The target is filamentous hemagglutinin from Pasteurellaceae, possibly a single domain of it.

Target sequence: MSTGAENIALYPKLKEQLAIENLHNVVTKNPVLEHAAFGKGNLTINGIFSRQEVDRLAQEWVGNGAIRNSDGGLTSADGTRRYRPAKNKSNSPYAITGVQANFERITQTYDKNKGKYIEKSESNLHFNVKE

Starting nanobody, numbered sequentially along the chain: QVQLQESGGGLVQPGGSLRLSCAASGFTISNTLMGWFRQAPGKEREFVAASVASVGKTNYADSVKGRFTISTDNAKNTVYLQMNSLNSGDTAVYYCAAGGPFAEDVLNLDEWDYWGQGTQVTVSS

Predicted starting complex, target first:
Amino acid sequence: MSTGAENIALYPKLKEQLAIENLHNVVTKNPVLEHAAFGKGNLTINGIFSRQEVDRLAQEWVGNGAIRNSDGGLTSADGTRRYRPAKNKSNSPYAITGVQANFERITQTYDKNKGKYIEKSESNLHFNVKE
Amino acid sequence: QVQLQESGGGLVQPGGSLRLSCAASGFTISNTLMGWFRQAPGKEREFVAASVASVGKTNYADSVKGRFTISTDNAKNTVYLQMNSLNSGDTAVYYCAAGGPFAEDVLNLDEWDYWGQGTQVTVSS
């Protein structure tokens, strides 16, 4: 119950296990997101998607309680899944249509030089978008 | 240990051609962002060409588009730059570069983790 949420804050190993379970649940419902959930590095999903399709997948990827980022993207409540909305990427050799959205698995890492936690990408799944 | 070794530079007359080679070791180039940059004396290092062989898309600077071709030989773990119709504006040290695991913006120099030592190309009358 309420102690479960408090235990997640106190026990990093449990937090990690729940994050992995969230990834499995997302992929079970949305197999197209498998490489975002369990891949590494820059990845591209086959096919071309509408903005409406990627908007729906974004909600599934980040889940309930997501935080809106300053760039218009979303970060999951547990901080492990990030969506960056479709934008022009004329300088990317991954961007076949020139417009891509991104689905990322991330970790939070303390940066001593900045005195704060920063996000580090573990996977970055590119969706080529048209319209 | 990641290493990039350029070769094939030299002196060439205007209108001539050269092929640069970049042998990579310590990683496999097929899924890595690979690119060529150049730097003339007194100028900033500028983007020339890039590709990710497994994706098959190439990117070129406007100044070389149609004249330069980037290609790869995965069996030799080598990336090439074929330079045709050379002019004096192409005189520079040419650098091979490899992007980090999340590199995708060819113009962002911070995303290029590894650099060769460069090979000189001189186009003279």

All structures and binding effects are predictions from computer models of the interface, not measurements.

The first trial combines p.Asn59Met in the binder's CDR2 with p.Pro101Gln and p.Phe102Tyr in CDR3, and the predicted binding call is a loss. In the starting design, binder Asn59 rests against target Pro93, and binder Pro101 shares a backbone hydrogen bond with target Asn42. Binder Phe102 lies across target Gly41 and the strand from Ser121 to Asn124. The variant cannot be placed reliably on the target, and no single edit can be blamed. The starting design remains the reference, the best design so far.

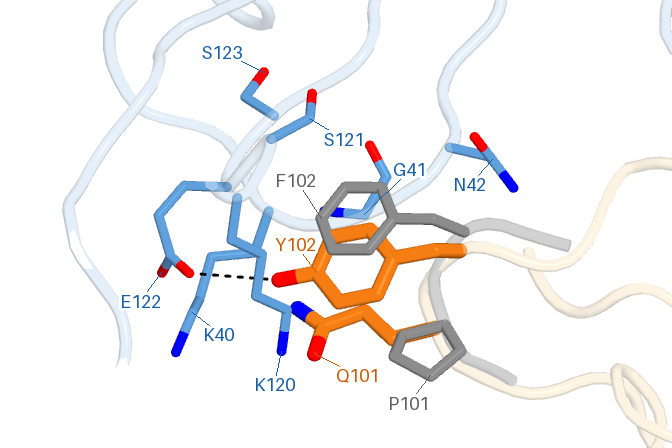
Binder edits p.Pro101Gln and p.Phe102Tyr near target Gly41, Asn42 and Lys120 to Ser123, with old side chains gray, new ones orange and target residues blue. Only one of the repeated predictions is pictured each time, with dashes for its possible hydrogen bonds; the text counts only contacts that most of the models share.

For p.Glu104His in CDR3, the prediction is a regression from the reference. Binder Glu104 forms a salt bridge with target Lys89, hydrogen-bonds to His126 and the Ser92 backbone, and lies against Tyr94 and His126. With histidine, the binding mode becomes uncertain. A mostly neutral ring is probably a poor substitute for a carboxylate that accepts several hydrogen bonds.

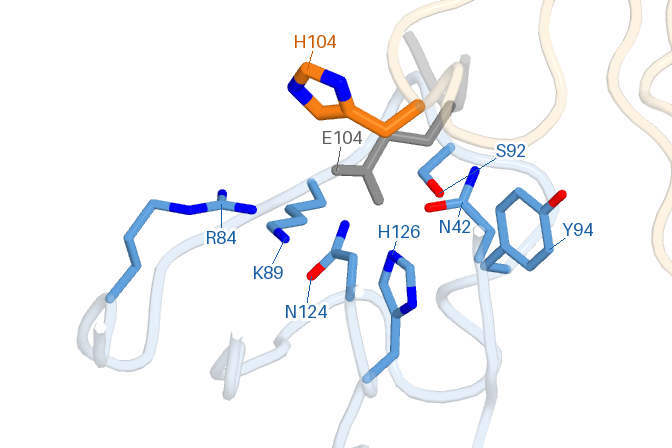
Binder edit p.Glu104His, laid onto the reference pose, near target Lys89, Ser92, Tyr94 and His126.

Modeled on its own, p.Asn59His appears to impair binding. The binder's asparagine touches target Pro93, whereas the histidine variant finds no dependable placement. A rigid, polar ring may fit awkwardly against this loop.

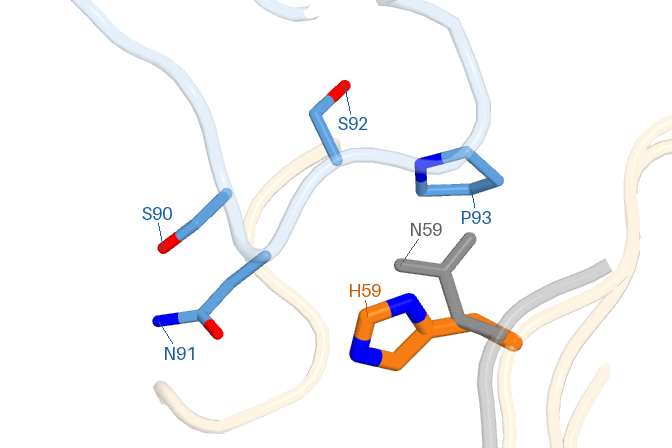
Binder edit p.Asn59His beside target Ser90 to Pro93.

In the p.Glu104Ser variant, predicted recognition of the target is poorer. No trustworthy model of the complex emerges. Serine can form hydrogen bonds, but it is uncharged and probably too short to reach the glutamate's partners, target Lys89, Ser92 and His126.

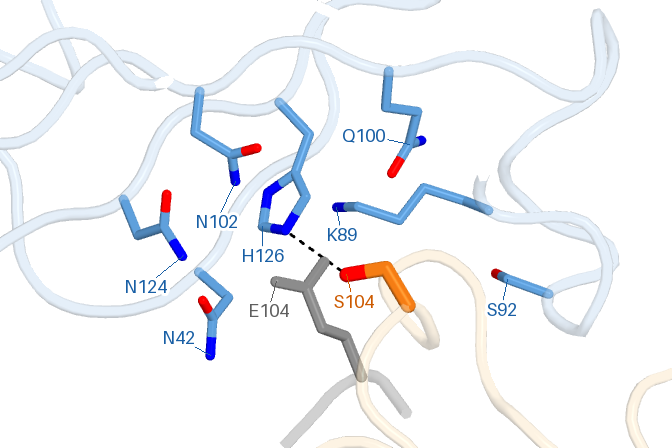
Binder edit p.Glu104Ser near target Lys89, Ser92, Gln100 and His126.

I'd call p.Asn59Leu a predicted winner for binding. Where the binder's asparagine meets only target Pro93, leucine lies along Asn91, Ser92 and Pro93. Nearby, binder Lys57 gives up a hydrogen bond to the target's Ser92 backbone and gains contact with Ile96. A branched hydrocarbon plausibly covers the nonpolar proline ring and its neighbors better than an amide or imidazole does. This variant becomes the reference.

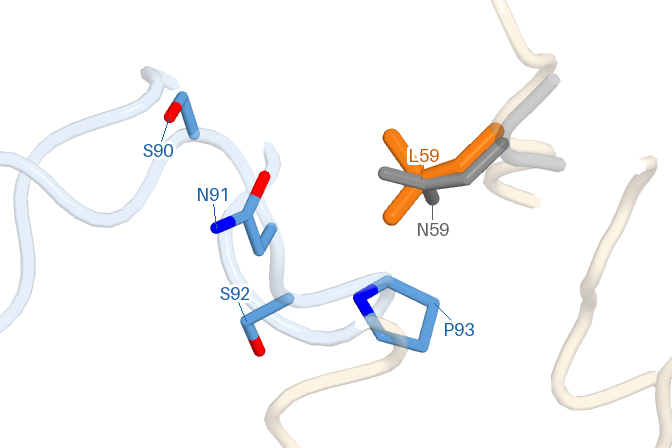
Binder edit p.Asn59Leu beside target Ser90 to Pro93.

The predicted call for p.Leu107Pro in CDR3 is a large loss. Binder Leu107 leans on target Asn91, but the proline variant has no well-defined position on the target. Proline restricts the backbone and removes its amide hydrogen, which may distort the loop next to binder Val106, another partner of Asn91.

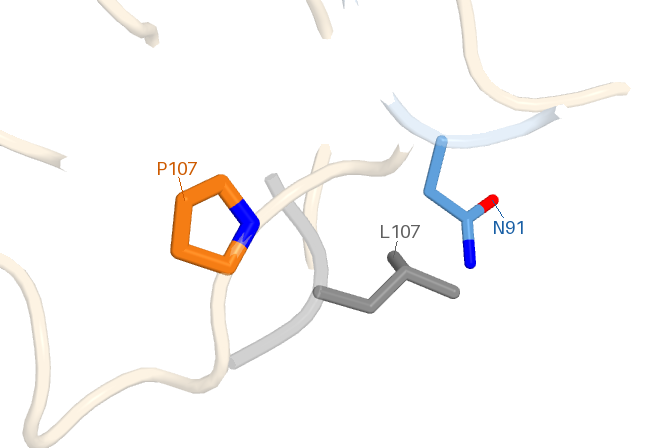
Binder edit p.Leu107Pro, laid onto the reference pose, near target Asn91.

With p.Pro101Glu, the model indicates an improvement on the reference. The backbone hydrogen bond from binder Pro101 to target Asn42 gives way to contact between the glutamate and target Gly41. No salt bridge appears, so the contacts do not readily explain the gain, although a freer backbone may help CDR3 settle. The edit joins Leu59 in the reference.

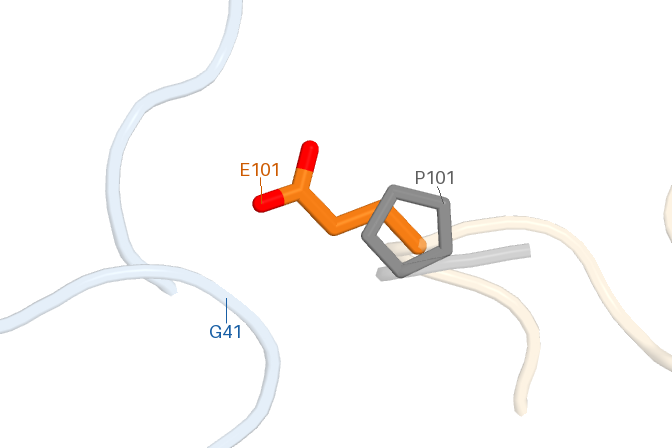
Binder edit p.Pro101Glu beside target Gly41.

Modeling of p.Asp105Arg in CDR3 suggests that it severely impairs binding. Binder Asp105 only grazes target Asn91, yet arginine leaves the placement of the binder unresolved. That faint contact cannot account for the loss. A long, positive side chain may be unwelcome near target Arg84, or the aspartate may help to shape its own loop.

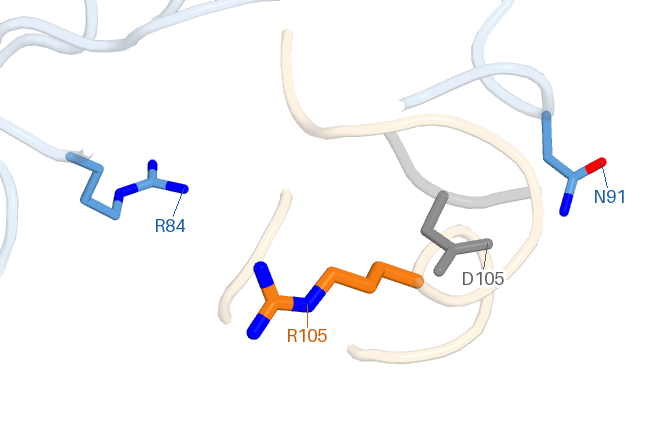
Binder edit p.Asp105Arg near target Arg84 and Asn91.

In the p.Gly56Arg variant, recognition is predicted to be poorer. Neither residue at this CDR2 position makes lasting contact with the target. Farther away, binder Glu104 gains a salt bridge with target Arg84 and loses its hydrogen bond to Ser92. The effect seems indirect, perhaps because the loop needs glycine's flexibility, and the added salt bridge does not make for a better design.

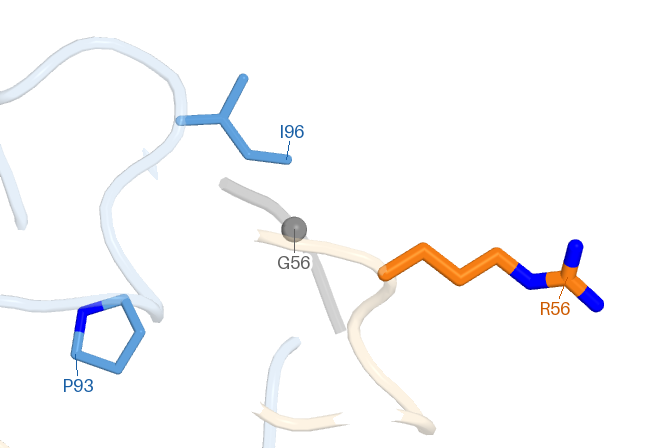
Binder edit p.Gly56Arg near target Pro93 and Ile96.

Taken together, I'd call p.Ala53Gly and p.Thr58Ala in CDR2 and p.Trp112Tyr in CDR3 a predicted winner. None of these positions touches the target consistently, before or after, although binder Glu104 now also nestles against target Ser92. The smaller side chains may let the loops adjust, but the contacts give no clear explanation and the credit cannot be divided. All three edits pass into the reference.

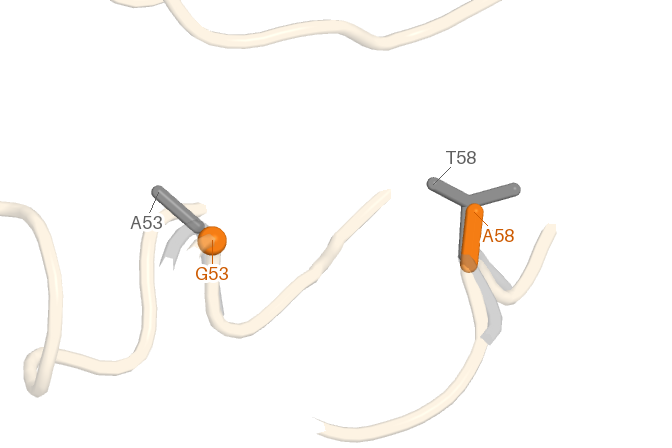
Binder edits p.Ala53Gly and p.Thr58Ala, with no target residue close enough to be drawn.

For p.Phe102Leu, the predicted binding call is a heavy loss. The binder's phenylalanine spans target Gly41 and Ser121 to Asn124. Leucine keeps Gly41 and Ser121 and adds contact with Asn42, including a backbone hydrogen bond, but it no longer reaches Glu122, Ser123 or Asn124. Binder Glu101 also loses touch with target Gly41. Hydrophobicity alone seems insufficient here, where a broad, flat ring can cover the strand.

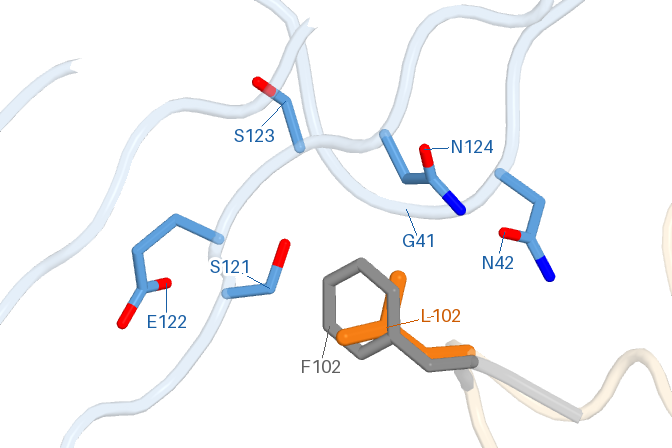
Binder edit p.Phe102Leu near target Gly41, Asn42 and Ser121 to Asn124.

The prediction for p.Phe102Asn is a steep regression from the reference. The complex can no longer be modeled with confidence. Asparagine is small and polar, and presumably cannot replace the ring's coverage of target Gly41 and Ser121 to Asn124, which even leucine only partly retains.

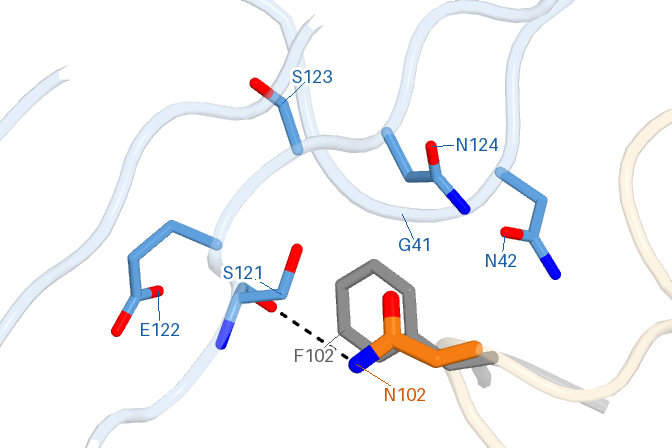
Binder edit p.Phe102Asn near target Gly41, Asn42 and Ser121 to Asn124.

As modeled, p.Leu107Asp appears to enhance binding. The binder's leucine simply rests on target Asn91, whereas aspartate forms a hydrogen bond with it. A short acceptor is a natural partner for an asparagine amide and, unlike proline, leaves the backbone unconstrained. Binder Glu104 meanwhile trades its salt bridge with target Lys89 for a hydrogen bond to Gln100, so that particular ion pair seems dispensable. The edit is carried into the reference.

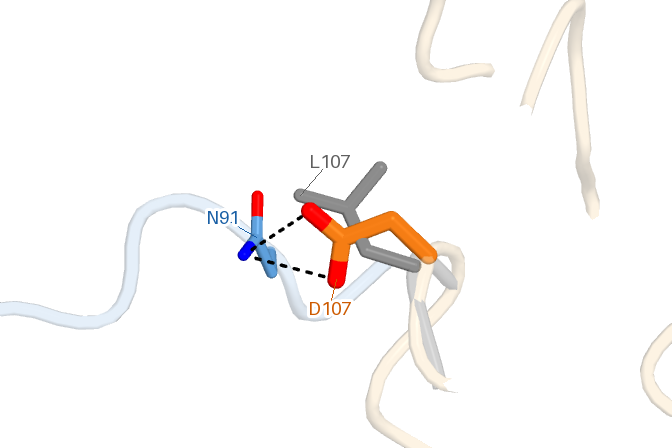
Binder edit p.Leu107Asp beside target Asn91.

In the p.Leu59Arg variant, predicted recognition is far poorer. Binder Leu59 covers target Asn91 to Pro93, and with arginine no reliable arrangement is found. A long, charged side chain probably suits this close contact badly, particularly with target Lys89 nearby. This agrees with leucine's advantage over the polar asparagine and histidine.

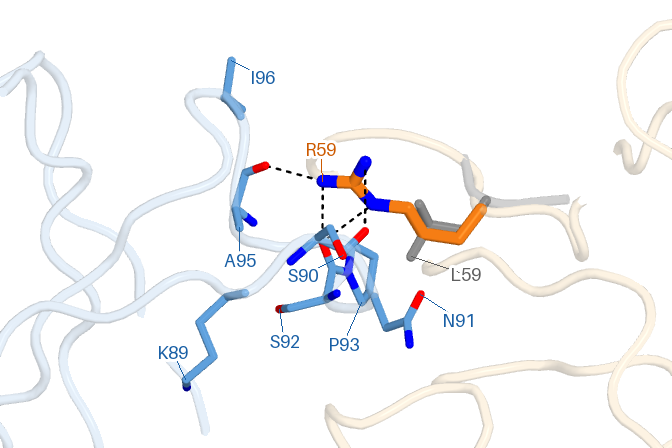
Binder edit p.Leu59Arg near target Lys89 to Pro93, Ala95 and Ile96.

I'd call p.Val106Leu a loser for predicted binding, by a wide margin. Binder Val106, in CDR3, fits against target Asn91 and Pro93 and shares a backbone hydrogen bond with Asn91. The leucine variant has no secure docking position. Although the chemistry is similar, the longer side chain may crowd the target loop and pull the two backbones apart.

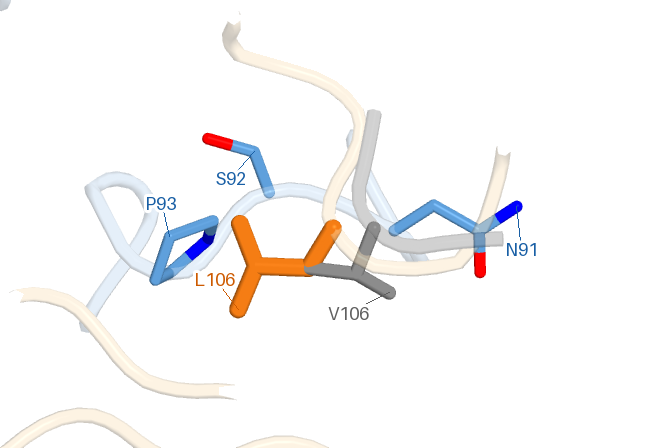
Binder edit p.Val106Leu, laid onto the reference pose, near target Asn91, Ser92 and Pro93.

For p.Leu33Gln in CDR1 together with p.Glu104Val and p.Asp105Glu in CDR3, the predicted call is a large loss. In the reference, binder Leu33 and Asp105 only brush target Pro93 and Asn91, respectively. Binder Glu104 hydrogen-bonds to target Ser92, Gln100 and His126 and lies against Tyr94. The variant yields no credible binding geometry. Valine's inability to make those side-chain bonds is a plausible cause, given the histidine and serine results, but this trial does not isolate it.

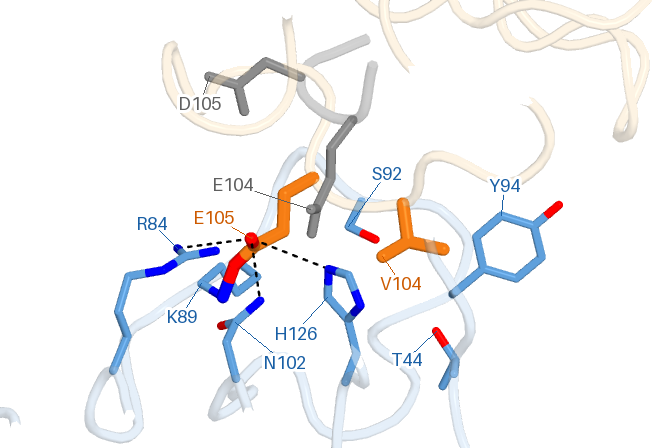
Binder edits p.Glu104Val and p.Asp105Glu near target Arg84, Lys89, Ser92, Tyr94 and His126.

The best design overall carries p.Ala53Gly, p.Thr58Ala, p.Asn59Leu, p.Pro101Glu, p.Leu107Asp and p.Trp112Tyr. It is predicted to bind far better than the starting nanobody, and its interface is modeled with confidence.

Final sequence: QVQLQESGGGLVQPGGSLRLSCAASGFTISNTLMGWFRQAPGKEREFVAASVGSVGKALYADSVKGRFTISTDNAKNTVYLQMNSLNSGDTAVYYCAAGGEFAEDVDNLDEYDYWGQGTQVTVSS

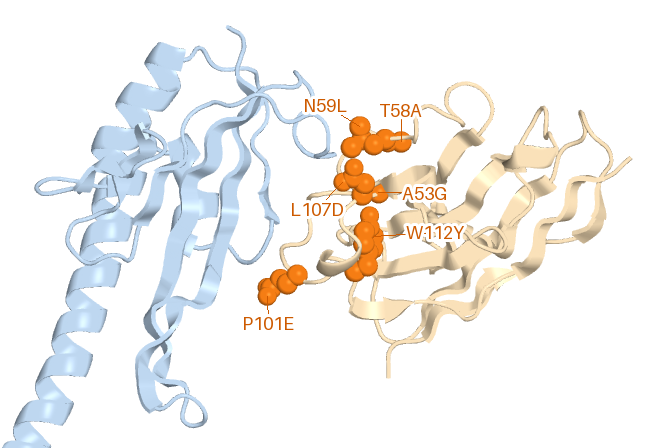
The whole final complex, with the target pale blue, the binder pale orange and the side chains that differ from the start shown as orange spheres.

The predictions favor a binder that grips the target's loop from Asn91 to Ile96 while covering the neighboring strands. On the loop, binder Val52 and Val55 meet target Tyr94, and binder Val52, Lys57, Leu59 and Val106 surround target Pro93. Position 59 does best with nonpolar leucine, position 106 with compact valine, and position 107 with an aspartate that hydrogen-bonds to target Asn91. On the strands, the models favor a flat phenylalanine ring at binder position 102 over target Ser121 to Asn124, flanked by binder Glu101 at target Gly41 and binder Ala103 in a backbone hydrogen bond with target Asn42. Binder Glu104 links the two surfaces through target Ser92, Gln100 and His126, and none of the replacements tried is predicted to match it.

The same predictions argue against smaller side chains at binder position 102, loss of the carboxylate at 104, leucine at 106, proline at 107, histidine at 59, and arginine at 56, 59 or 105. Positions with little or no direct contact also deserve care, since edits there can move predicted binding in either direction.